# Fitting a Nanobody to a Phage Integrase

How does a binder cover a surface where greasy side chains lie among charges and exposed backbone? Burying hydrocarbon is favorable, but polar groups stripped of water need new partners. We meet this problem on the helices and strands of a phage integrase from Gammaproteobacteria.

Target sequence: MPLTDSTVRTAKPREKLYRLSDTLGLSLEITTTSSKLWRFRYRFAGKPKMISLGPYPAVTLAKARELRDVARSQVAAGIPTTTLARSKLKCASQAGLESSPLFRQVAL

Starting nanobody: QLQLVESGGGLVQAGGSMRLSCAASRNIVANEEGWHRQAPGKQRELVAKIRDGRTDRADSVKGRFTISRDNTKNTVYLQMNSLKVEDTAVYYCAAYTEIYDQDYWGQGTQVTVSS

The predicted pose of the binder on its target:
């Protein structure tokens, strides 16, 4: 069943991390420390994947559904040829520069 | 075609404040966003990053710079207070998309701090 705002707001931590499903791959993950994080499950290049769409309540249920739909569109588009070129450029070592903790601890 | 667009840069007096903004040219899910800077003759360095509401900053800017995200506008901000001449640099917005395992960078915006 789709989530409601009430269900999302009132969900309590349990002994183990658990998830409450919405629709189309969206779920709310509740950690043992009461953190609530939106998750999106999908398949990409034949592999199952799961990403974060951000924390509740900064990301509301309505916003999480919007982001889920954007993510679904990104997955449906597949891996464009220009993406592979950018990935090669990123993997080509720029020695000693741009070790972005954002993305990887590898210097550019 | 996706572009990150920075705004808010320019000239500011030492001790002043400035806010940089970064938005994508179209709607995407970015899992991690951040700001880097490169001063003349120096290597590009991470300034601040945000992921899932958690933030981190370079030691050189702790207490002065704050990264934040407005999820309704899909915009990332860098609030820079107590600016120093050594903060002068080109500031780059960056975003990581986990779906494509790919980094995206803005064109950079000049921030110049005068004494």
């Amino acid at each position: 069943m789709p989530l409601t705002d009430s269900t999302v707001r009132t969900a309590k931590p349990r002994e183990k991390l658990y998830r409450l499903s919405d629709t189309l791959g969206l779920s709310l993950e509740i950690t043992t420390t009461s953190s609530k994080l939106w998750r999106f499950r999908y398949r990409f290049a034949g592999k199952p994947k799961m990403i974060s769409l951000g924390p509740y309540p900064a990301v509301t249920l309505a916003k999480a559904r919007e982001l889920r739909d954007v993510a679904r569109s990104q997955v449906a588009a597949g891996i464009p040829t220009t993406t592979l070129a950018r990935s090669k450029l990123k993997c080509a070592s720029q020695a000693g520069l741009e070790s972005s903790p954002l993305f990887r601890q590898v210097a550019l | 075609q996706l572009q990150l667009v920075e705004s808010g840069g320019g000239l500011v007096q030492a001790g002043g404040s400035m806010r940089l903004s970064c938005a994508a040219s179209r709607n995407i899910v970015a899992n991690e966003e951040g700001w880097h800077r490169q001063a003349p003759g120096k290597q590009r360095e991470l300034v601040a990053k945000i992921r899932d509401g958690r933030t981190d900053r370079a030691d050189s800017v702790k207490g002065r710079f704050t990264i934040s995200r407005d999820n309704t506008k899909n915009t990332v901000y860098l609030q820079m207070n107590s600016l120093k001449v050594e903060d002068t640099a080109v500031y780059y917005c960056a975003a990581y998309t986990e779906i494509y395992d790919q980094d995206y960078w803005g064109q950079g915006t000049q921030v110049t701090v005068s004494s």

Every structure and outcome here is computed, so the verdicts reflect predicted interfaces rather than measured affinities. Numbering runs sequentially along each chain, not by an antibody scheme. Replacements are always in the binder, and each mutant is compared with the parent, the best design so far.

## The tip of CDR3

Problem: Could p.Ile99Tyr+p.Gln102Glu boost affinity for the target?

Solution: No, predicted binding falls sharply. Binder Ile99 nestles among target Tyr42, Ile51, Ala71, Gln74 and Val75, while Gln102 grazes target Arg86. The mutant cannot be placed reliably. Tyrosine may be too bulky for this largely hydrophobic pocket, though the added charge could also matter.

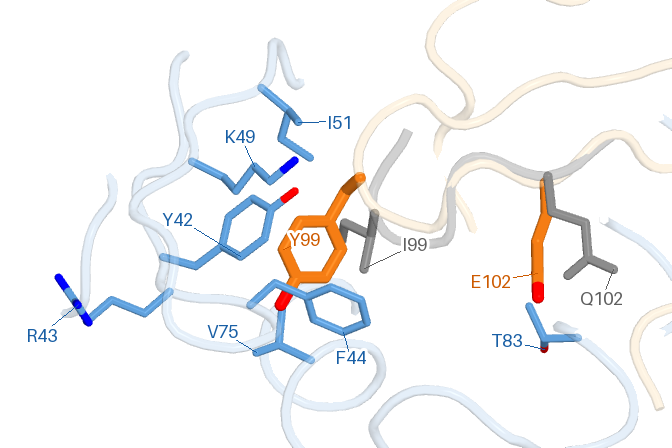
The p.Ile99Tyr+p.Gln102Glu mutant is laid onto the parent's pose, with old side chains gray, new ones orange, and target residues, including Tyr42, Ile51 and Val75, blue. Here and below, any dashes link polar atoms that lie close in one sampled model; the text counts only contacts that most of the models share.

Problem: Does p.Tyr100Leu enhance binding?

Solution: No, it reduces predicted binding. Binder Tyr100 lies against target Gln74, Gly78 and Pro80 and hydrogen-bonds to the Gln74 backbone. Leucine has neither ring nor hydroxyl, which may explain why no dependable pose emerges.

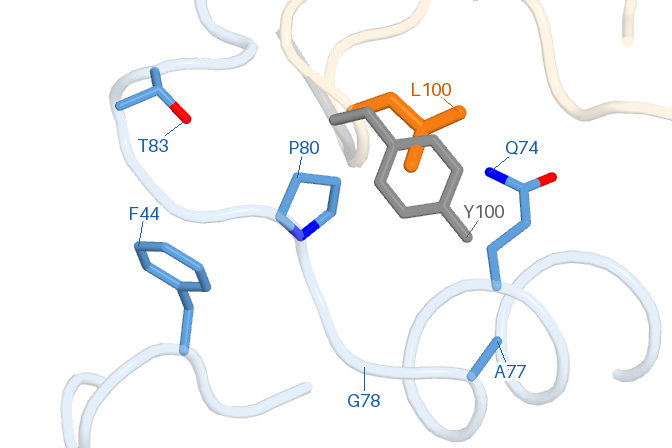
Here p.Tyr100Leu appears beside target Gln74, Gly78 and Pro80.

Problem: Which binds more tightly, p.Glu98Phe or the parent?

Solution: The parent, by a wide predicted margin. Binder Glu98 rests on target Ile51, a strand residue. That greasy neighbor might seem to invite phenylalanine, yet the mutant's placement is uncertain. Perhaps a rigid ring cannot lie where a flexible chain does.

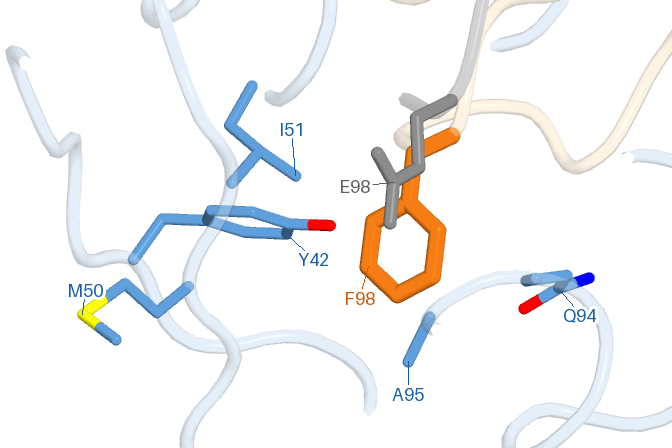
Target Tyr42, Met50 and Ile51 are drawn with p.Glu98Phe.

## The CDR3 flanks and neighboring loops

Problem: With p.Gly53Leu+p.Tyr96Arg, would the complex be more or less stable?

Solution: More stable, as modelled, and this mutant becomes the parent. In CDR2, Leu53 presses on target Pro55, which glycine only brushes. Position 96 trades target Phe103 for Ser100. The pose shifts, bringing binder Leu46 onto target Phe103 and binder His36 into a hydrogen bond with the target Leu102 backbone. Covering proline with hydrocarbon plausibly helps, but neither replacement is tested alone.

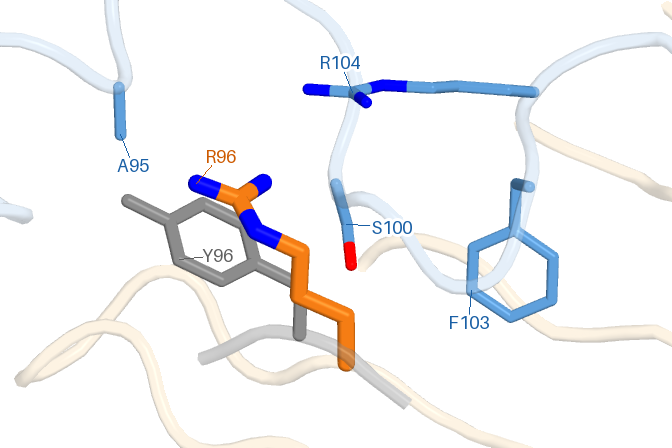
The p.Tyr96Arg replacement is shown with target Ser100 and Phe103.

Problem: Could p.Ile28Tyr+p.Arg96Tyr+p.Asp103Thr strengthen binding?

Solution: No, binding is expected to weaken. In the parent, Ile28 contacts target Gln74, Arg96 contacts target Ser100, and Asp103 hydrogen-bonds to that serine while touching target Leu102. Without a trustworthy mutant structure, we cannot assign blame.

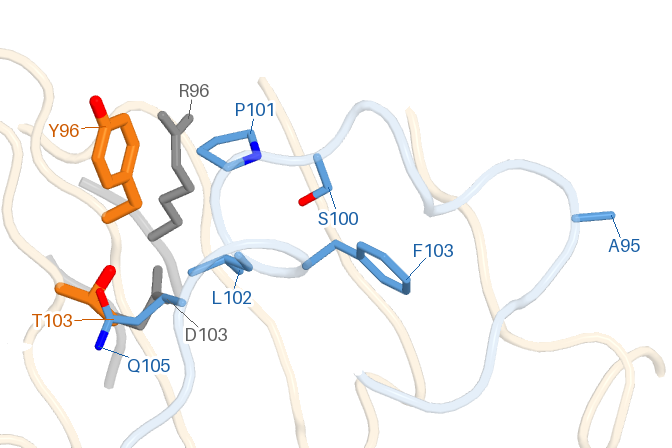
Target Ser100, Leu102 and Phe103 accompany p.Arg96Tyr+p.Asp103Thr.

Problem: Does p.Asn27Trp+p.Glu98Ile improve binding?

Solution: No, predicted binding is much poorer. Binder Asn27 sits against target Val70, and Glu98 now hydrogen-bonds to the target Ser52 backbone besides touching Ile51. Isoleucine's side chain cannot hydrogen-bond, and tryptophan adds considerable bulk. Either might account for the unresolved pose.

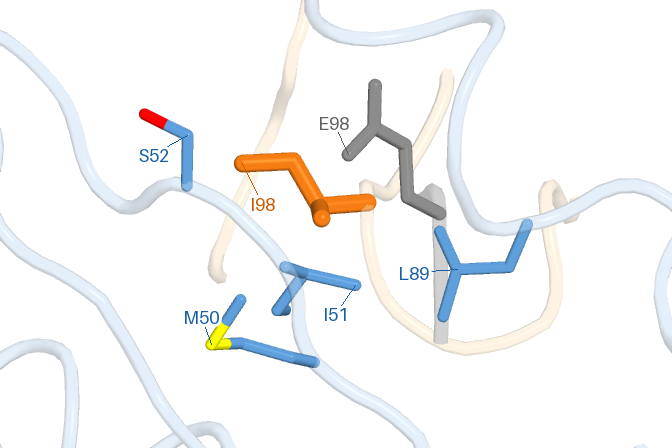
This view shows p.Glu98Ile near target Ile51 and Ser52.

Problem: Compare p.Ile28Tyr+p.Glu33Met+p.Arg96Tyr with the parent: which binds more tightly?

Solution: The mutant is predicted to, and all three replacements carry forward. Tyr28 keeps the contact with target Gln74, Tyr96 returns to target Phe103, and Met33, like the glutamate before it, only skims that ring. An uncharged neighbor may suit phenylalanine better. As the pose shifts, binder Thr72 takes over from Asn71 in hydrogen-bonding to target Lys63.

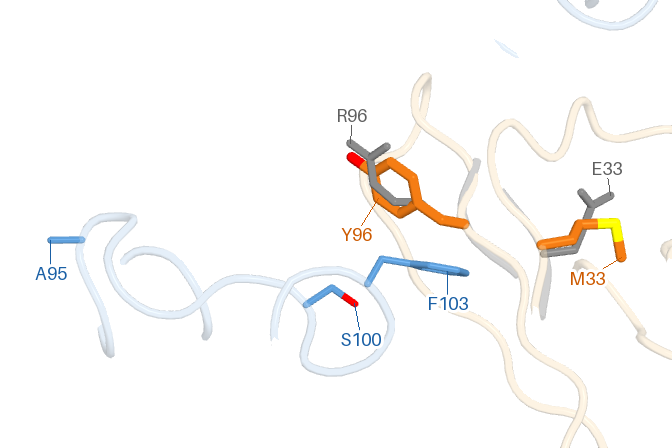
Target Ser100 and Phe103 appear with p.Glu33Met+p.Arg96Tyr.

## Around CDR1 and CDR2

Problem: If p.Tyr28Thr went in, would the complex gain or lose stability?

Solution: It would lose a great deal, by prediction. Binder Tyr28 leans on Gln74 in a target helix, as isoleucine does in earlier designs. Small, polar threonine may offer too little surface there, although its position cannot be established.

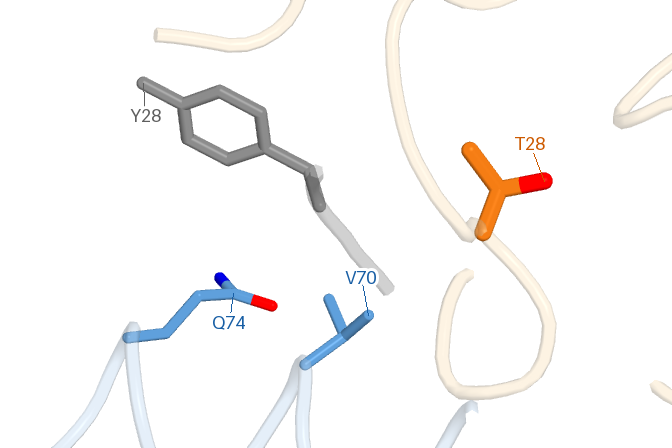
The p.Tyr28Thr mutant is overlaid on the parent's pose beside target Val70 and Gln74.

Problem: Could p.Glu32Val raise affinity?

Solution: No, computed binding drops steeply. Binder Glu32 contacts target Phe103, whereas valine meets target Val106, and binder Arg51 picks up target Val106 and Leu108. These contacts do not explain so large a loss, but they show that new packing is no guarantee of improvement.

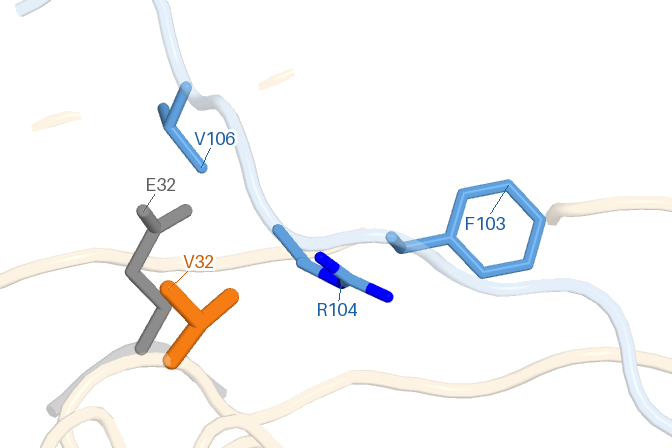
Here p.Glu32Val is drawn with target Phe103, Arg104 and Val106.

Problem: Does p.Asp52Gly enhance binding?

Solution: No, it greatly reduces predicted binding. Binder Asp52 touches target Leu37 and hydrogen-bonds to target Ser52, both on strands. Glycine removes the side chain and may loosen CDR2, and no convincing pose remains.

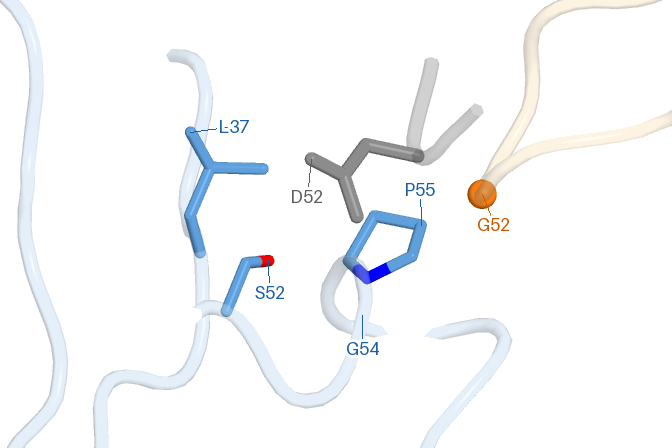
Target Leu37 and Ser52 are shown around p.Asp52Gly.

Problem: Which holds the target more tightly, p.Tyr28Phe+p.Gln102Arg or the parent?

Solution: The parent, according to the prediction. Phe28 only grazes target Val70 and Gln74, giving up tyrosine's closer fit. Arg102 hovers near target Ile79, Pro80 and Arg86. Looser packing or repulsion between the arginines could be responsible.

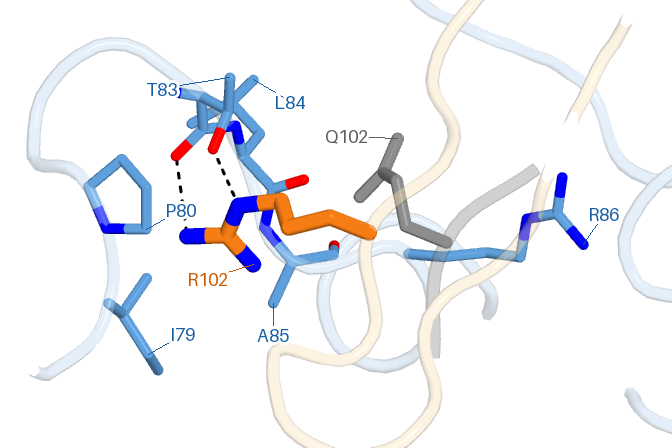
The p.Gln102Arg replacement appears near target Ile79, Pro80 and Arg86.

## Along CDR3 and across the target strands

Problem: Would p.Asp103Thr make the complex more or less stable?

Solution: More stable in the model, so it joins the parent. Binder Asp103 makes only glancing contact with target Pro101, Leu102 and Phe103, whereas Thr103 hydrogen-bonds through its backbone to target Arg86. Threonine may therefore help by positioning the loop.

Notice that this design differs from the unsuccessful p.Ile28Tyr+p.Arg96Tyr+p.Asp103Thr mutant only by Met33. In this background, then, the predictions favor methionine over glutamate despite its marginal contact.

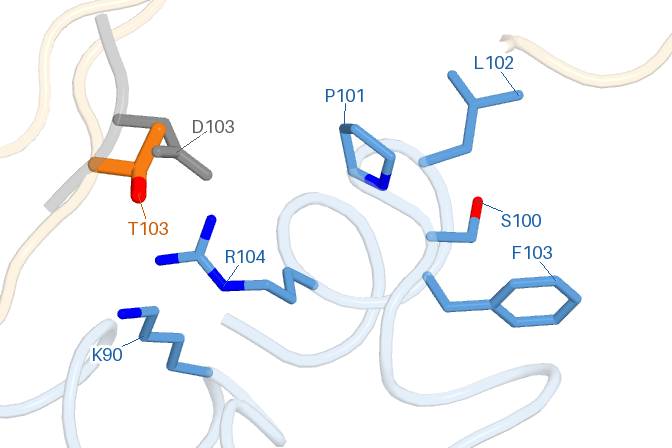
Target Pro101, Leu102 and Phe103 are drawn beside p.Asp103Thr.

Problem: Could p.Glu98Met boost affinity?

Solution: No, predicted binding declines. Both side chains rest on target Ile51, though the pose shifts. Methionine is flexible and unbranched like glutamate, so the loss suggests that the carboxylate contributes too.

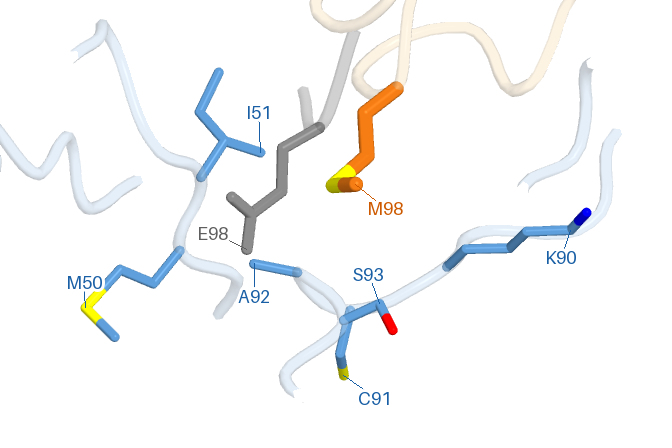
This view shows p.Glu98Met with target Met50, Ile51 and Lys90.

Problem: Does p.Arg26Gln+p.Asp52Asn+p.Leu53Tyr strengthen binding?

Solution: No, modelled binding is far weaker. Gln26 removes a positive charge near target Lys63, Asn52 preserves the contacts with target Leu37 and Ser52, and Tyr53 covers target Pro55 and Ala58. The pose shifts and binder Asn71 leaves target Val59, but the contacts offer no clear explanation.

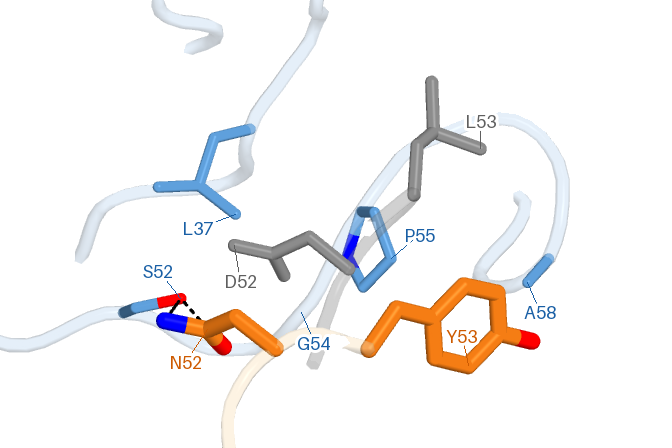
Target Leu37, Ser52, Pro55 and Ala58 accompany p.Asp52Asn+p.Leu53Tyr.

Problem: Compare p.Glu98Ile alone with the parent: which binds more tightly?

Solution: The parent is predicted to, by far. Glu98's contact with target Ile51 gives way to an undetermined pose. Since methionine costs less than isoleucine or phenylalanine, the position seems especially intolerant of branching or bulk.

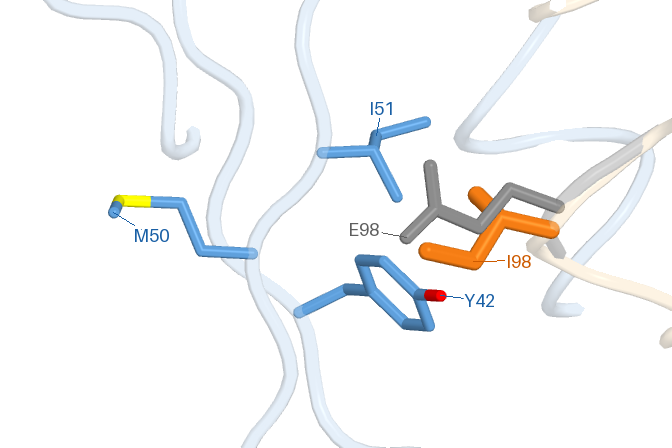
The p.Glu98Ile mutant is laid onto the parent's pose near target Tyr42, Met50 and Ile51.

Problem: With p.Tyr100Phe+p.Gln102Arg, would the complex be more or less stable?

Solution: Much less stable, as computed. Binder Tyr100 now hydrogen-bonds to the backbones of target Gln74 and Gly78 and also contacts target Phe44, Ile79 and Pro80. Phenylalanine keeps only packing against Gln74 and Gly78, while Arg102 loses glutamine's contact with target Thr83. The missing hydroxyl is a plausible cause, though arginine may share the blame.

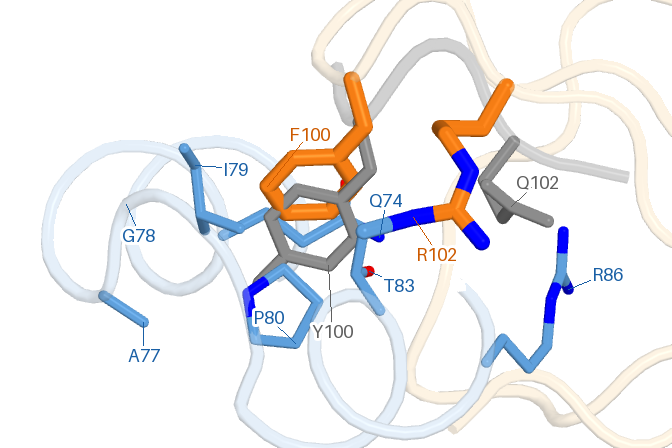
Here p.Tyr100Phe+p.Gln102Arg appears with target Gln74, Gly78 and Thr83.

## The whole interface

The best design carries p.Ile28Tyr+p.Glu33Met+p.Gly53Leu+p.Asp103Thr. It ranks far above the start, with a confidently predicted interface.

Final nanobody: QLQLVESGGGLVQAGGSMRLSCAASRNYVANEMGWHRQAPGKQRELVAKIRDLRTDRADSVKGRFTISRDNTKNTVYLQMNSLKVEDTAVYYCAAYTEIYDQTYWGQGTQVTVSS

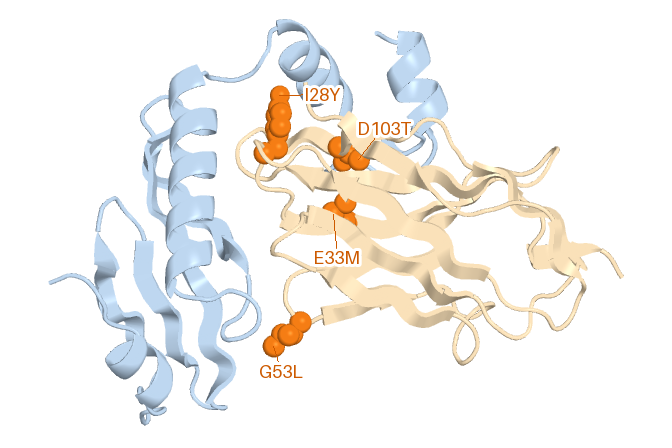
The final complex shows the target in pale blue and the binder in pale orange, with side chains that differ from the start as orange spheres.

What does this target want? In CDR3, the predictions favor flexible, acidic Glu98 over target Ile51, aliphatic Ile99 in the pocket by target Tyr42 and Val75, and Tyr100, whose ring and hydroxyl suit the surface around target Gly78. They also favor neutral, polar Gln102 and Thr103 facing target Thr83 and Arg86.

In CDR1, the preferred design sets large Tyr28 against target Gln74, tucks Val29 among target Leu53, Val70 and Ala71, and bonds Asn31 to the target Ser52 backbone, with glutamate at binder position 32 and methionine at 33. CDR2 supplies hydrogen-bonding Asp52 for target Ser52 and hydrophobic Leu53 for target Pro55.

The predictions argue against hydrophobic replacements at binder position 98, threonine at 28, valine at 32, glycine at 52 and leucine at 100. Tyrosine at 99, phenylalanine at 100 and a charge at 102 are also suspect, though each is tested only in combination.